# A nanobody against a polysaccharide biosynthesis domain-containing protein

The target is a chordate polysaccharide biosynthesis domain-containing protein.

Target sequence: MDPNSLGNDRTIEVSWAMKASDEAEMHYNLITSVDPSQLQLSKEDQLIYTQFRKSFPELDIGNLQEADLKSPSAKENWRKFCRKFDGVIDDFNYGTLLRLDPLIEYAESNTVFATRIQFLAVEIARNKEGLTTKLYQAVKNKRLQNEDINQLSDATKEISVTS

Starting nanobody, numbered sequentially along the chain: QVQLVESGGGLVQAGGSLRLSCAASGSIRNFRHMGWYRQAPGKERELVAAINIRLGLRYYADSVKGRFTISRDNAKNTVYLQMNSLKPEDTAVYYCAADQKYGKRTYWGQGTQVTVSS

The predicted pose of the binder on its target:
């Protein structure tokens, strides 16, 4: 091992975190700009989806919990699933970010670390099962409301958003 | 122009603790990253810790992992560095830095001296 690679390993860890942040921004921009029913996230979307729902028929991807990925039993079930895609999906075990609630943007409170294949399985299923379309439509409707507000001369309503 | 003001530096015995603060003059939600760099005499400035503001991803230099903790308070537009188990090697001027989300500008604070006596 090159002694300089220890410093590069620490830099690579920082670069990994920055890459995950960039990928999250790219994914969010995609699913809010293009009708998600038309999106393909990989060359193997249908295979991934079919195998995902065979392995996790009742997993609630509309209200995903950290334990659904990180509990001891969940880790074992995901390991078996993910191994199916070794040699099929490039970088299938690469670490990335996965949203817990598909209707909320990427944020600290709404993300968990996942492997790339976990990300693909969950997000492909969200697209095919219509959950991502709800987000897309909500963002589109906010854009239309903002355009209507900008065209009004003096009838402005304050919109209070409580979380 | 955003101003970053550090505080909390000082003299401390080895094994002691300090907490650095960095207050921004505007909303930190407009930054992609905020963090801390340090520079000892005769050495290059090095990253100590950083946080991605939106995602809360935190990263640390190997030399400080397990001893230093970065955190933030969005309401106060402030980032903190909790420094525990301080060593003489941690002696440096500590600088707060912030990267703009849109653009290439990095904002720097004036620096605060941390001195760890043996």
């Amino acid at each position: 091992m090159d002694p300089n690679s220890l410093g590069n390993d620490r830099t690579i860890e920082v670069s990994w975190a920055m890459k995950a942040s960039d990928e999250a921004e790219m994914h969010y921009n995609l699913i809010t700009s293009v009708d998600p029913s038309q999106l393909q996230l990989s060359k193997e979307d249908q295979l991934i989806y079919t195998q995902f729902r065979k392995s996790f028929p009742e997993l609630d991807i509309g209200n995903l919990q950290e334990a659904d990925l990180k509990s001891p039993s969940a880790k074992e079930n995901w390991r078996k699933f993910c191994r199916k895609f070794d040699g099929v999906i490039d970088d299938f075990n690469y670490g990335t970010l996965l949203r817990l609630d598909p209707l909320i943007e990427y944020a600290e409170s709404n993300t968990v670390f996942a492997t790339r294949i976990q990300f693909l399985a969950v997000e492909i299923a969200r697209n095919k099962e219509g959950l991502t379309t709800k987000l897309y439509q909500a963002v589109k409707n906010k854009r239309l409301q903002n355009e209507d507000i900008n065209q009004l001369s003096d009838a402005t309503k304050e919109i209070s958003v409580t979380s | 122009q955003v101003q970053l003001v550090e505080s909390g530096g000082g003299l401390v015995q080895a094994g002691g603790s300090l907490r650095l603060s960095c207050a921004a003059s505007g909303s930190i939600r407009n930054f992609r990253h905020m963090g801390w760099y340090r520079q000892a005499p005769g050495k290059e400035r090095e990253l100590v810790a950083a946080i991605n503001i939106r995602l809360g991803l935190r990263y640390y230099a190997d030399s400080v992992k397990g001893r230093f903790t970065i955190s933030r308070d969005n309401a106060k537009n402030t980032v903190y560095l909790q420094m525990n188990s301080l060593k003489p090697e941690d002696t440096a001027v500590y600088y707060c830095a912030a990267d703009q989300k849109y653009g290439k500008r990095t904002y720097w604070g004036q620096g605060t001296q941390v001195t760890v006596s043996s």

All structures and outcomes here are computed rather than measured, and real binding may differ.

## 1. R32H/R58K/Y59W

In the binder, Arg32 of CDR1 forms salt bridges with target Asp22 and Glu25. In CDR2, Arg58 pairs with target Glu108, and Tyr59 rests on target Val14 and Ala17. The calculation strongly disfavors this mutant and finds no reliable placement for it. Weakened charge pairing may contribute, but no single swap can be blamed.

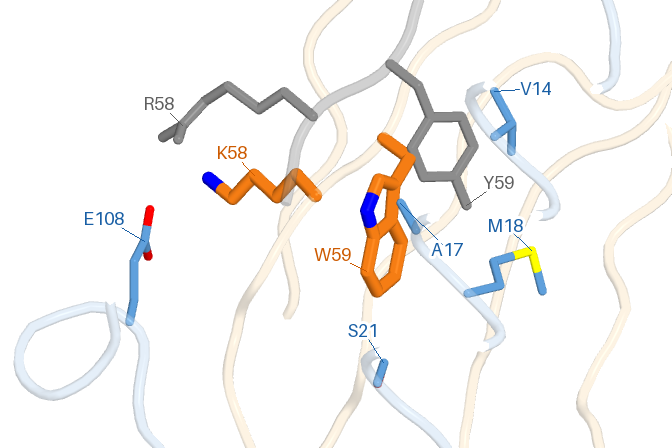
Y59W and R58K near target Val14, Ala17 and Glu108, with old side chains in gray, new ones in orange and target residues in blue. These views use one predicted model apiece and draw its polar contacts as dashes; the description keeps to bonds found in a majority of the models.

## 2. G56A

Binder Gly56, in CDR2, only grazes target Glu108. Adding a methyl group is predicted to be harmful, and the binding mode becomes uncertain. So slight a contact does not explain the loss.

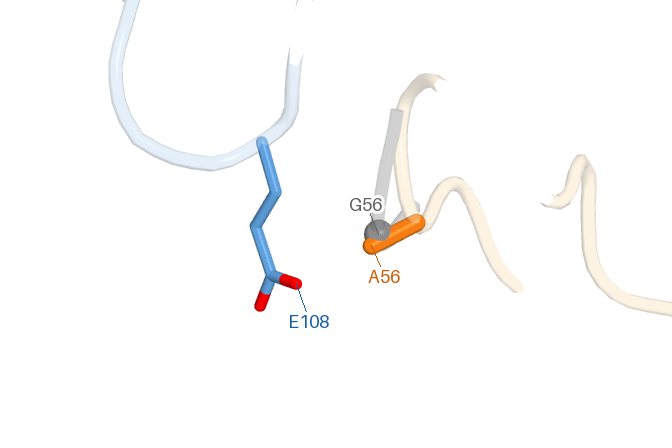
G56A beside target Glu108.

## 3. G56N/L57W/R58A

Three consecutive CDR2 residues change: Gly56, which brushes target Glu108; Leu57, which lies against target Ala17 and Phe113; and Arg58, which forms a salt bridge with Glu108. The mutant is strongly favored by the calculation and becomes the parent sequence.

The binder shifts, and Trp57 settles against target Ser21, Leu97, Glu108 and Thr111, hydrogen bonding to the threonine. Asn56 has no stable partner, and Ala58 scarcely reaches Glu108. Binder His33 and Asn52 gain hydrogen bonds to target Asp22 and Glu25, respectively. Binder Arg54 trades its bonds to target Glu105 and Glu108 for contact with Glu25. The indole, with its broad face and hydrogen bond donor, plausibly suits this partly polar site, although the three swaps share the credit.

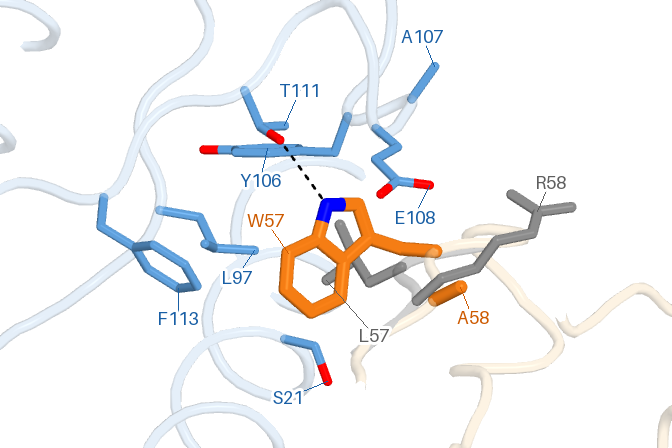
L57W and R58A near target Ser21, Leu97, Glu108 and Thr111, with the old binder laid onto the new pose.

## 4. N52L

Asn52, in the binder's CDR2, touches target Ser21 and hydrogen bonds to Glu25. Leucine is predicted to be very harmful, leaving no dependable complex. It is close to asparagine in size, so the likely problem is a nonpolar side chain facing a hydroxyl and a carboxylate.

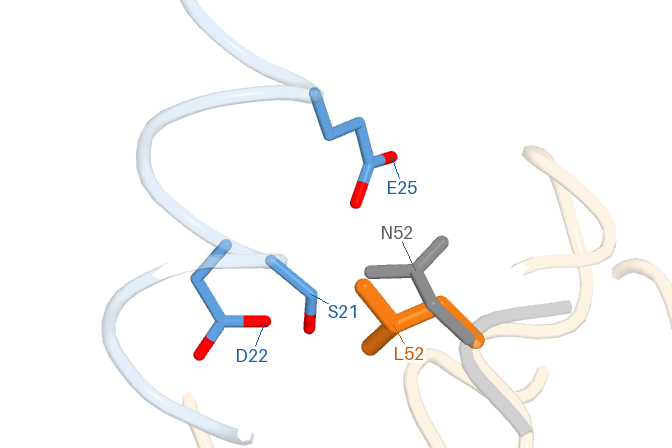
N52L, laid onto the parent's pose, near target Ser21, Asp22 and Glu25.

## 5. N52Q

This swap lengthens binder Asn52, the partner of target Ser21 and Glu25, by one methylene. It is predicted to be harmless but brings no advantage, so asparagine stays. In an adjusted pose, Gln52 touches both residues and hydrogen bonds to target Asp22 and Glu25. The amide appears to matter more than its exact reach.

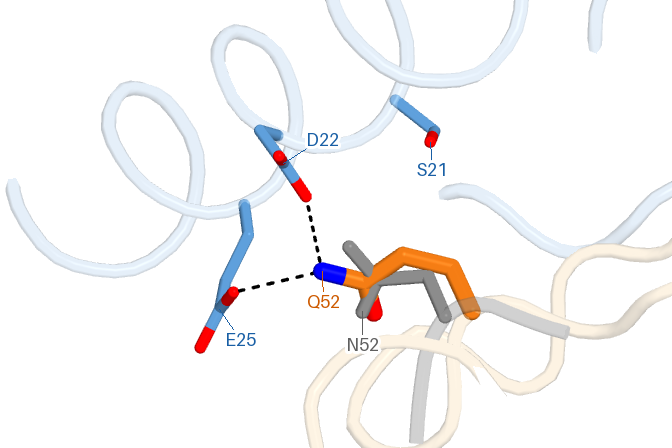
N52Q with target Ser21, Asp22 and Glu25.

## 6. K101R

Lys101, in the binder's CDR3, makes only glancing contact with target Glu25. Arginine is predicted to be helpful and joins the parent sequence. The binder repositions, and Arg101 forms a salt bridge with Glu25. Since the charge is unchanged, the gain probably comes from arginine's longer reach and its flat guanidinium group, a good match for a carboxylate.

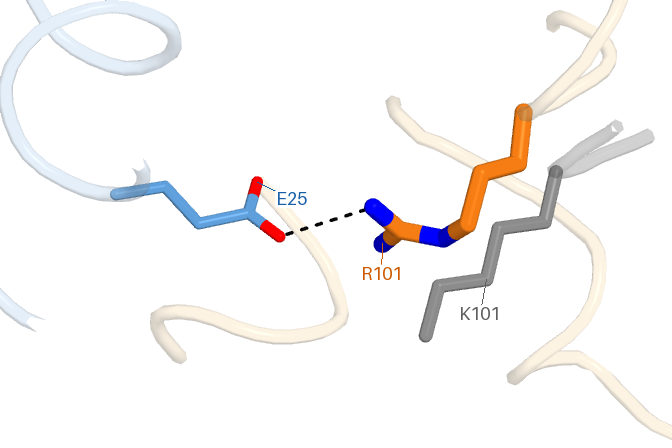
K101R beside target Glu25.

## 7. Y59L

Binder Tyr59 now covers Val14, Ala17 and Met18, a nonpolar patch on a target helix. The calculation strongly disfavors leucine and cannot place the mutant with confidence. Hydrophobicity alone is evidently insufficient, and the branched side chain may fit this space poorly.

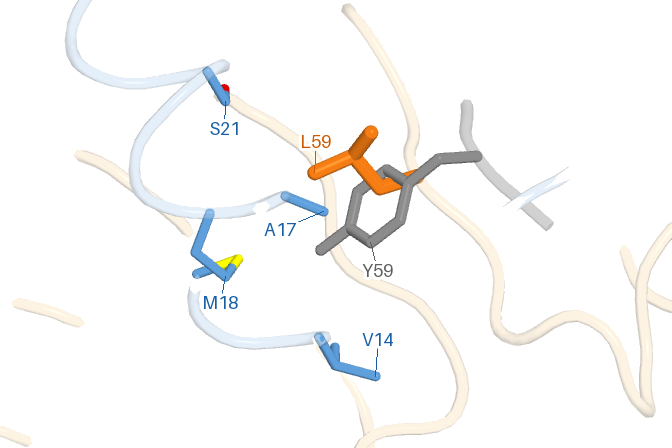
Y59L near target Val14, Ala17 and Met18.

## 8. R105L

Arg105, in the binder's CDR3, has no lasting contact with the target. Its replacement is predicted to be harmless, without benefit, and is not kept. Leu105 also finds no partner, which probably explains the indifference, although the pose moves and binder Asn52 gains a hydrogen bond to target Asp22.

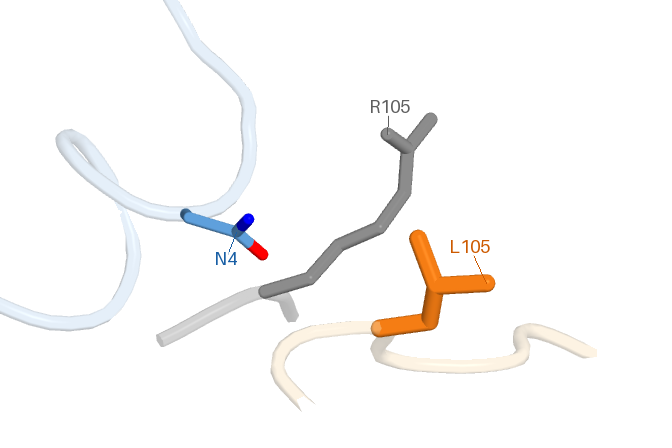
R105L shown with target Asn4.

## 9. N52I

In the current parent sequence, Asn52 hydrogen bonds to target Glu25 and to both the side chain and backbone of Ser21. Isoleucine is heavily disfavored by the calculation, and no clear binding mode emerges. As with leucine, the likely cost is a set of polar target groups left without their partner.

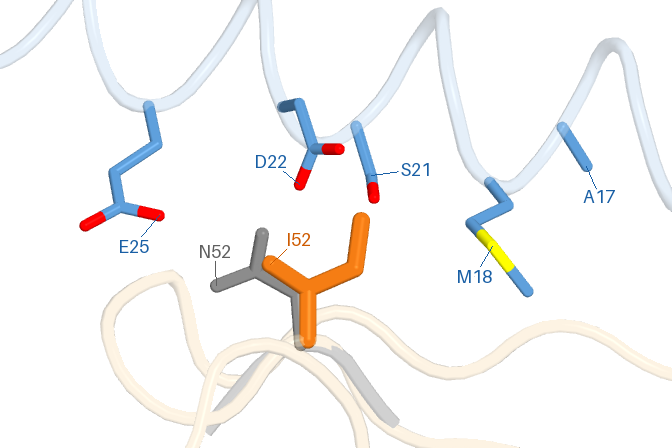
N52I, laid onto the parent's pose, near target Ser21, Asp22 and Glu25.

## 10. N52I/D99N/R101V

The same swap at Asn52, beside target Ser21 and Glu25, now accompanies two in CDR3. Asp99 has no regular target contact, while Arg101 pairs with Glu25. The combination is predicted to be very harmful and yields no trustworthy pose. N52I is damaging enough alone, so the effects of the other swaps cannot be read.

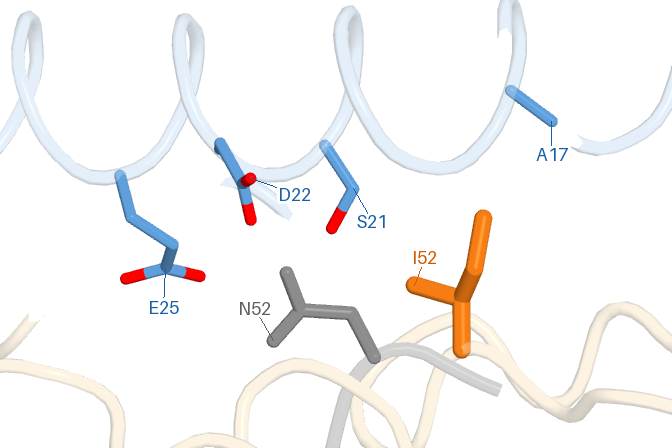
N52I near target Ala17, Ser21, Asp22 and Glu25.

## 11. H33Y/L55T/Y59N

Binder His33, in CDR1, lies against target Met18 and hydrogen bonds to Asp22. In CDR2, Leu55 contacts target Ser21, Ala24, Glu25 and Tyr106, and Tyr59 covers the patch around target Val14. This mutant is strongly disfavored by the calculation, with its placement unresolved. Crowding at position 33 and added polarity at 55 and 59 are possible causes that cannot be separated.

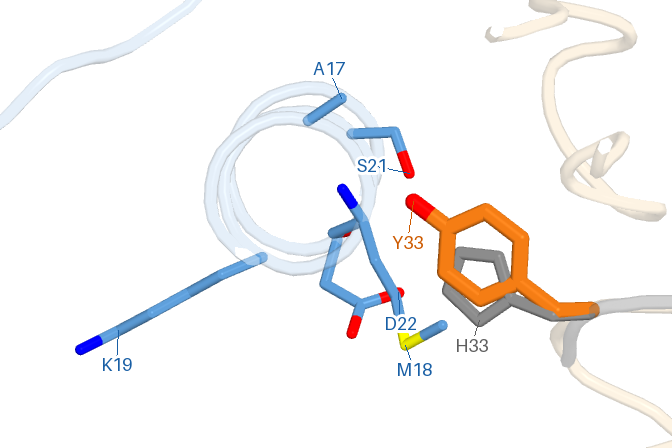
H33Y, laid onto the parent's pose, near target Met18, Ser21 and Asp22.

## 12. Y59A

This swap removes the ring that binder Tyr59 lays over target Val14, Ala17 and Met18. The calculation favors it, and Ala59 enters the parent sequence.

Alanine only skims those residues, but the binder resettles. Its Ala50 now meets target Met18, its His33 hydrogen bonds to the Met18 backbone, and its Asn52 bonds to target Asp22. A small side chain may allow a closer approach to the helix than either tyrosine or leucine permits.

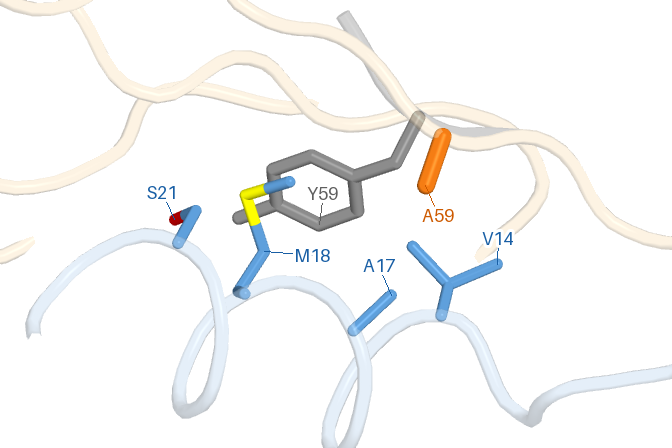
Y59A near target Val14, Ala17 and Met18.

## 13. L55S

Binder Leu55 sits between the target's helix, at Ser21, Ala24 and Glu25, and its loop residue Tyr106. Serine is predicted to be very harmful. Ser55 keeps no steady contact, and binder Trp57 loses its hydrogen bond to target Thr111. A new salt bridge from binder Arg54 to target Glu25 apparently cannot replace the lost nonpolar packing.

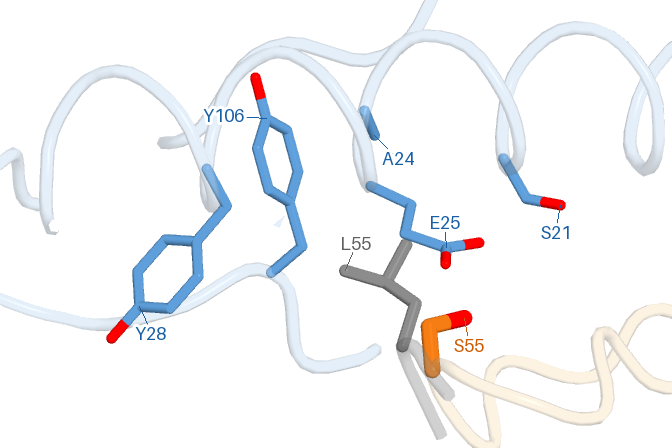
L55S among target Ser21, Ala24, Glu25 and Tyr106.

## 14. W57L/A59Y/D99I

Two swaps restore starting residues in CDR2, and the third alters CDR3. Binder Trp57 by now contacts target Ala17, Met18, Ser21, Leu97, Tyr106, Ala107, Thr111 and Phe113. Binder Ala59 lightly touches the helix, and Asp99 has no stable target partner. The calculation strongly disfavors the mutant.

In a shifted pose, Leu57 rests only on target Glu108, Tyr59 regains its old patch, and Ile99 meets target Met18. Binder Asn52 loses hydrogen bonds, and framework Asp62 approaches the like-charged target Glu13. Losing the indole is a likely cause, though the returning tyrosine may also contribute.

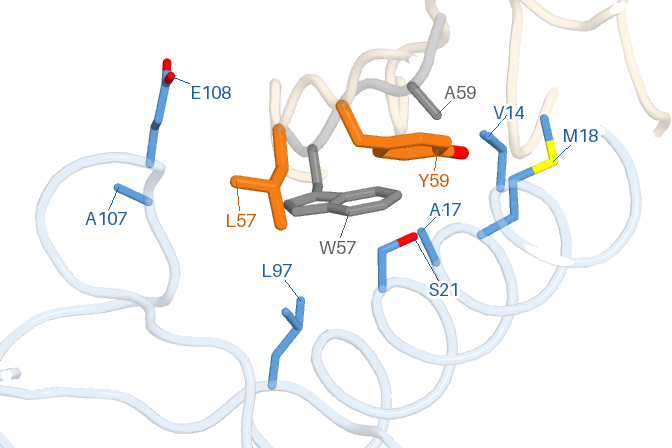
W57L and A59Y near target Val14, Met18, Leu97 and Glu108.

## 15. L55F

An aromatic ring replaces binder Leu55, which lies against target Ser21, Ala24, Glu25 and Tyr106. The swap is predicted to be very harmful. Phe55 reaches target Tyr28 and Glu105 but leaves Ser21, and binder Asn52 loses its hydrogen bonds to target Ser21 and Asp22. Binder His33 and Arg54 gain polar contacts, yet the larger ring seems to cost more by disturbing Asn52.

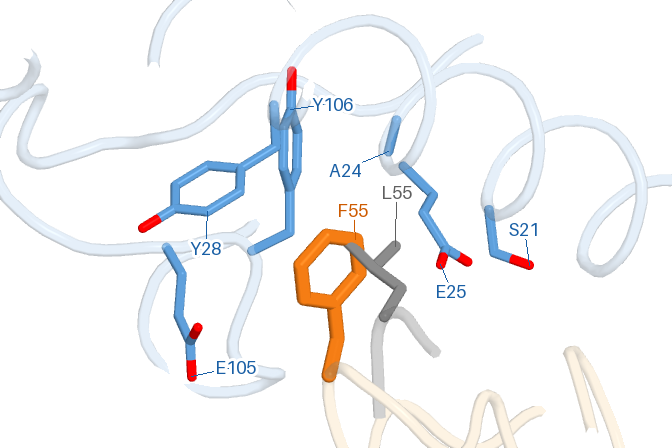
L55F among target Ser21, Ala24, Tyr28, Glu105 and Tyr106.

## 16. R32D

This swap reverses the charge of binder Arg32, which now leans on target Asp22 without its original salt bridges. It is predicted to be harmless, with no gain, and the parent sequence stands. Asp32 makes no lasting contact. Binder Arg54 gains a salt bridge to target Glu25, while His33 loses its bond to the target's Met18 backbone and Trp57 leaves target Phe113. Position 32 seems peripheral in this pose.

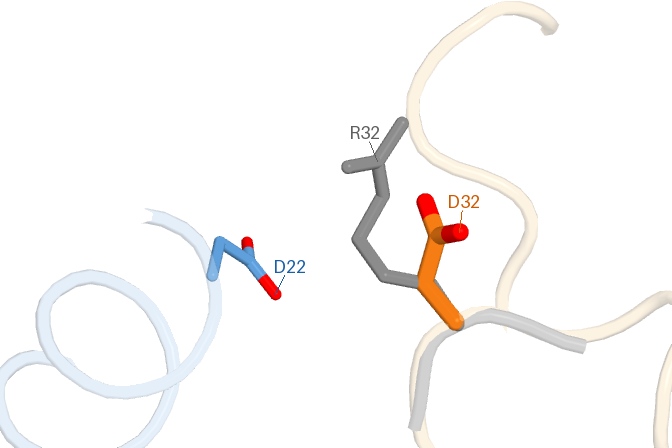
R32D beside target Asp22.

## The resulting design

The best design carries G56N/L57W/R58A/Y59A/K101R. The calculation strongly favors it over the start and predicts its interface with confidence.

Final sequence: QVQLVESGGGLVQAGGSLRLSCAASGSIRNFRHMGWYRQAPGKERELVAAINIRLNWAAYADSVKGRFTISRDNAKNTVYLQMNSLKPEDTAVYYCAADQRYGKRTYWGQGTQVTVSS

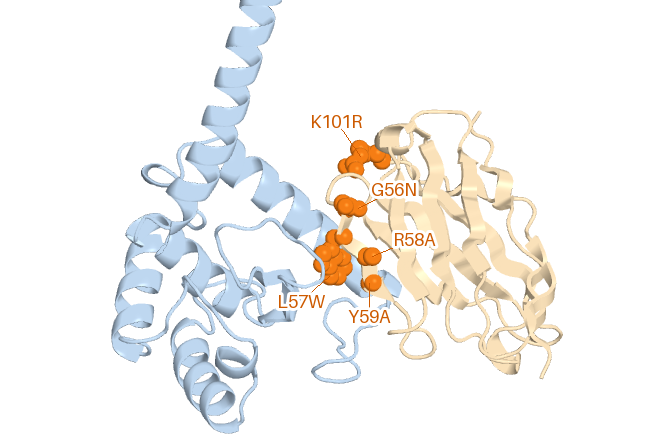
The final complex, with the target in pale blue, the binder in pale orange and side chains that differ from the start as orange spheres.

## What this target wants from a binder

The predictions favor a nonpolar CDR2 anchor beside a polar network. Binder Trp57 lies between the target's helix and its strand residues Leu97, Thr111 and Phe113, while Leu55 supplies a medium-sized aliphatic group against target Ala24 and Tyr106. Target Ser21, Asp22 and Glu25 are best met by an amide at binder position 52, supported by His33 and by arginine rather than lysine at 101. Alanine is preferred at 59, apparently letting binder Ala50 reach target Met18. Framework Leu47 and Asp62 complete the interface at target Val14 and Thr11.

The predictions disfavor aliphatic residues at 52, serine or phenylalanine at 55, and leucine at 59. Giving up Trp57 also looks costly, though it is changed only alongside other swaps. Positive charge appears useful where it pairs directly with a target carboxylate, as at 101, and dispensable at 32 and 105.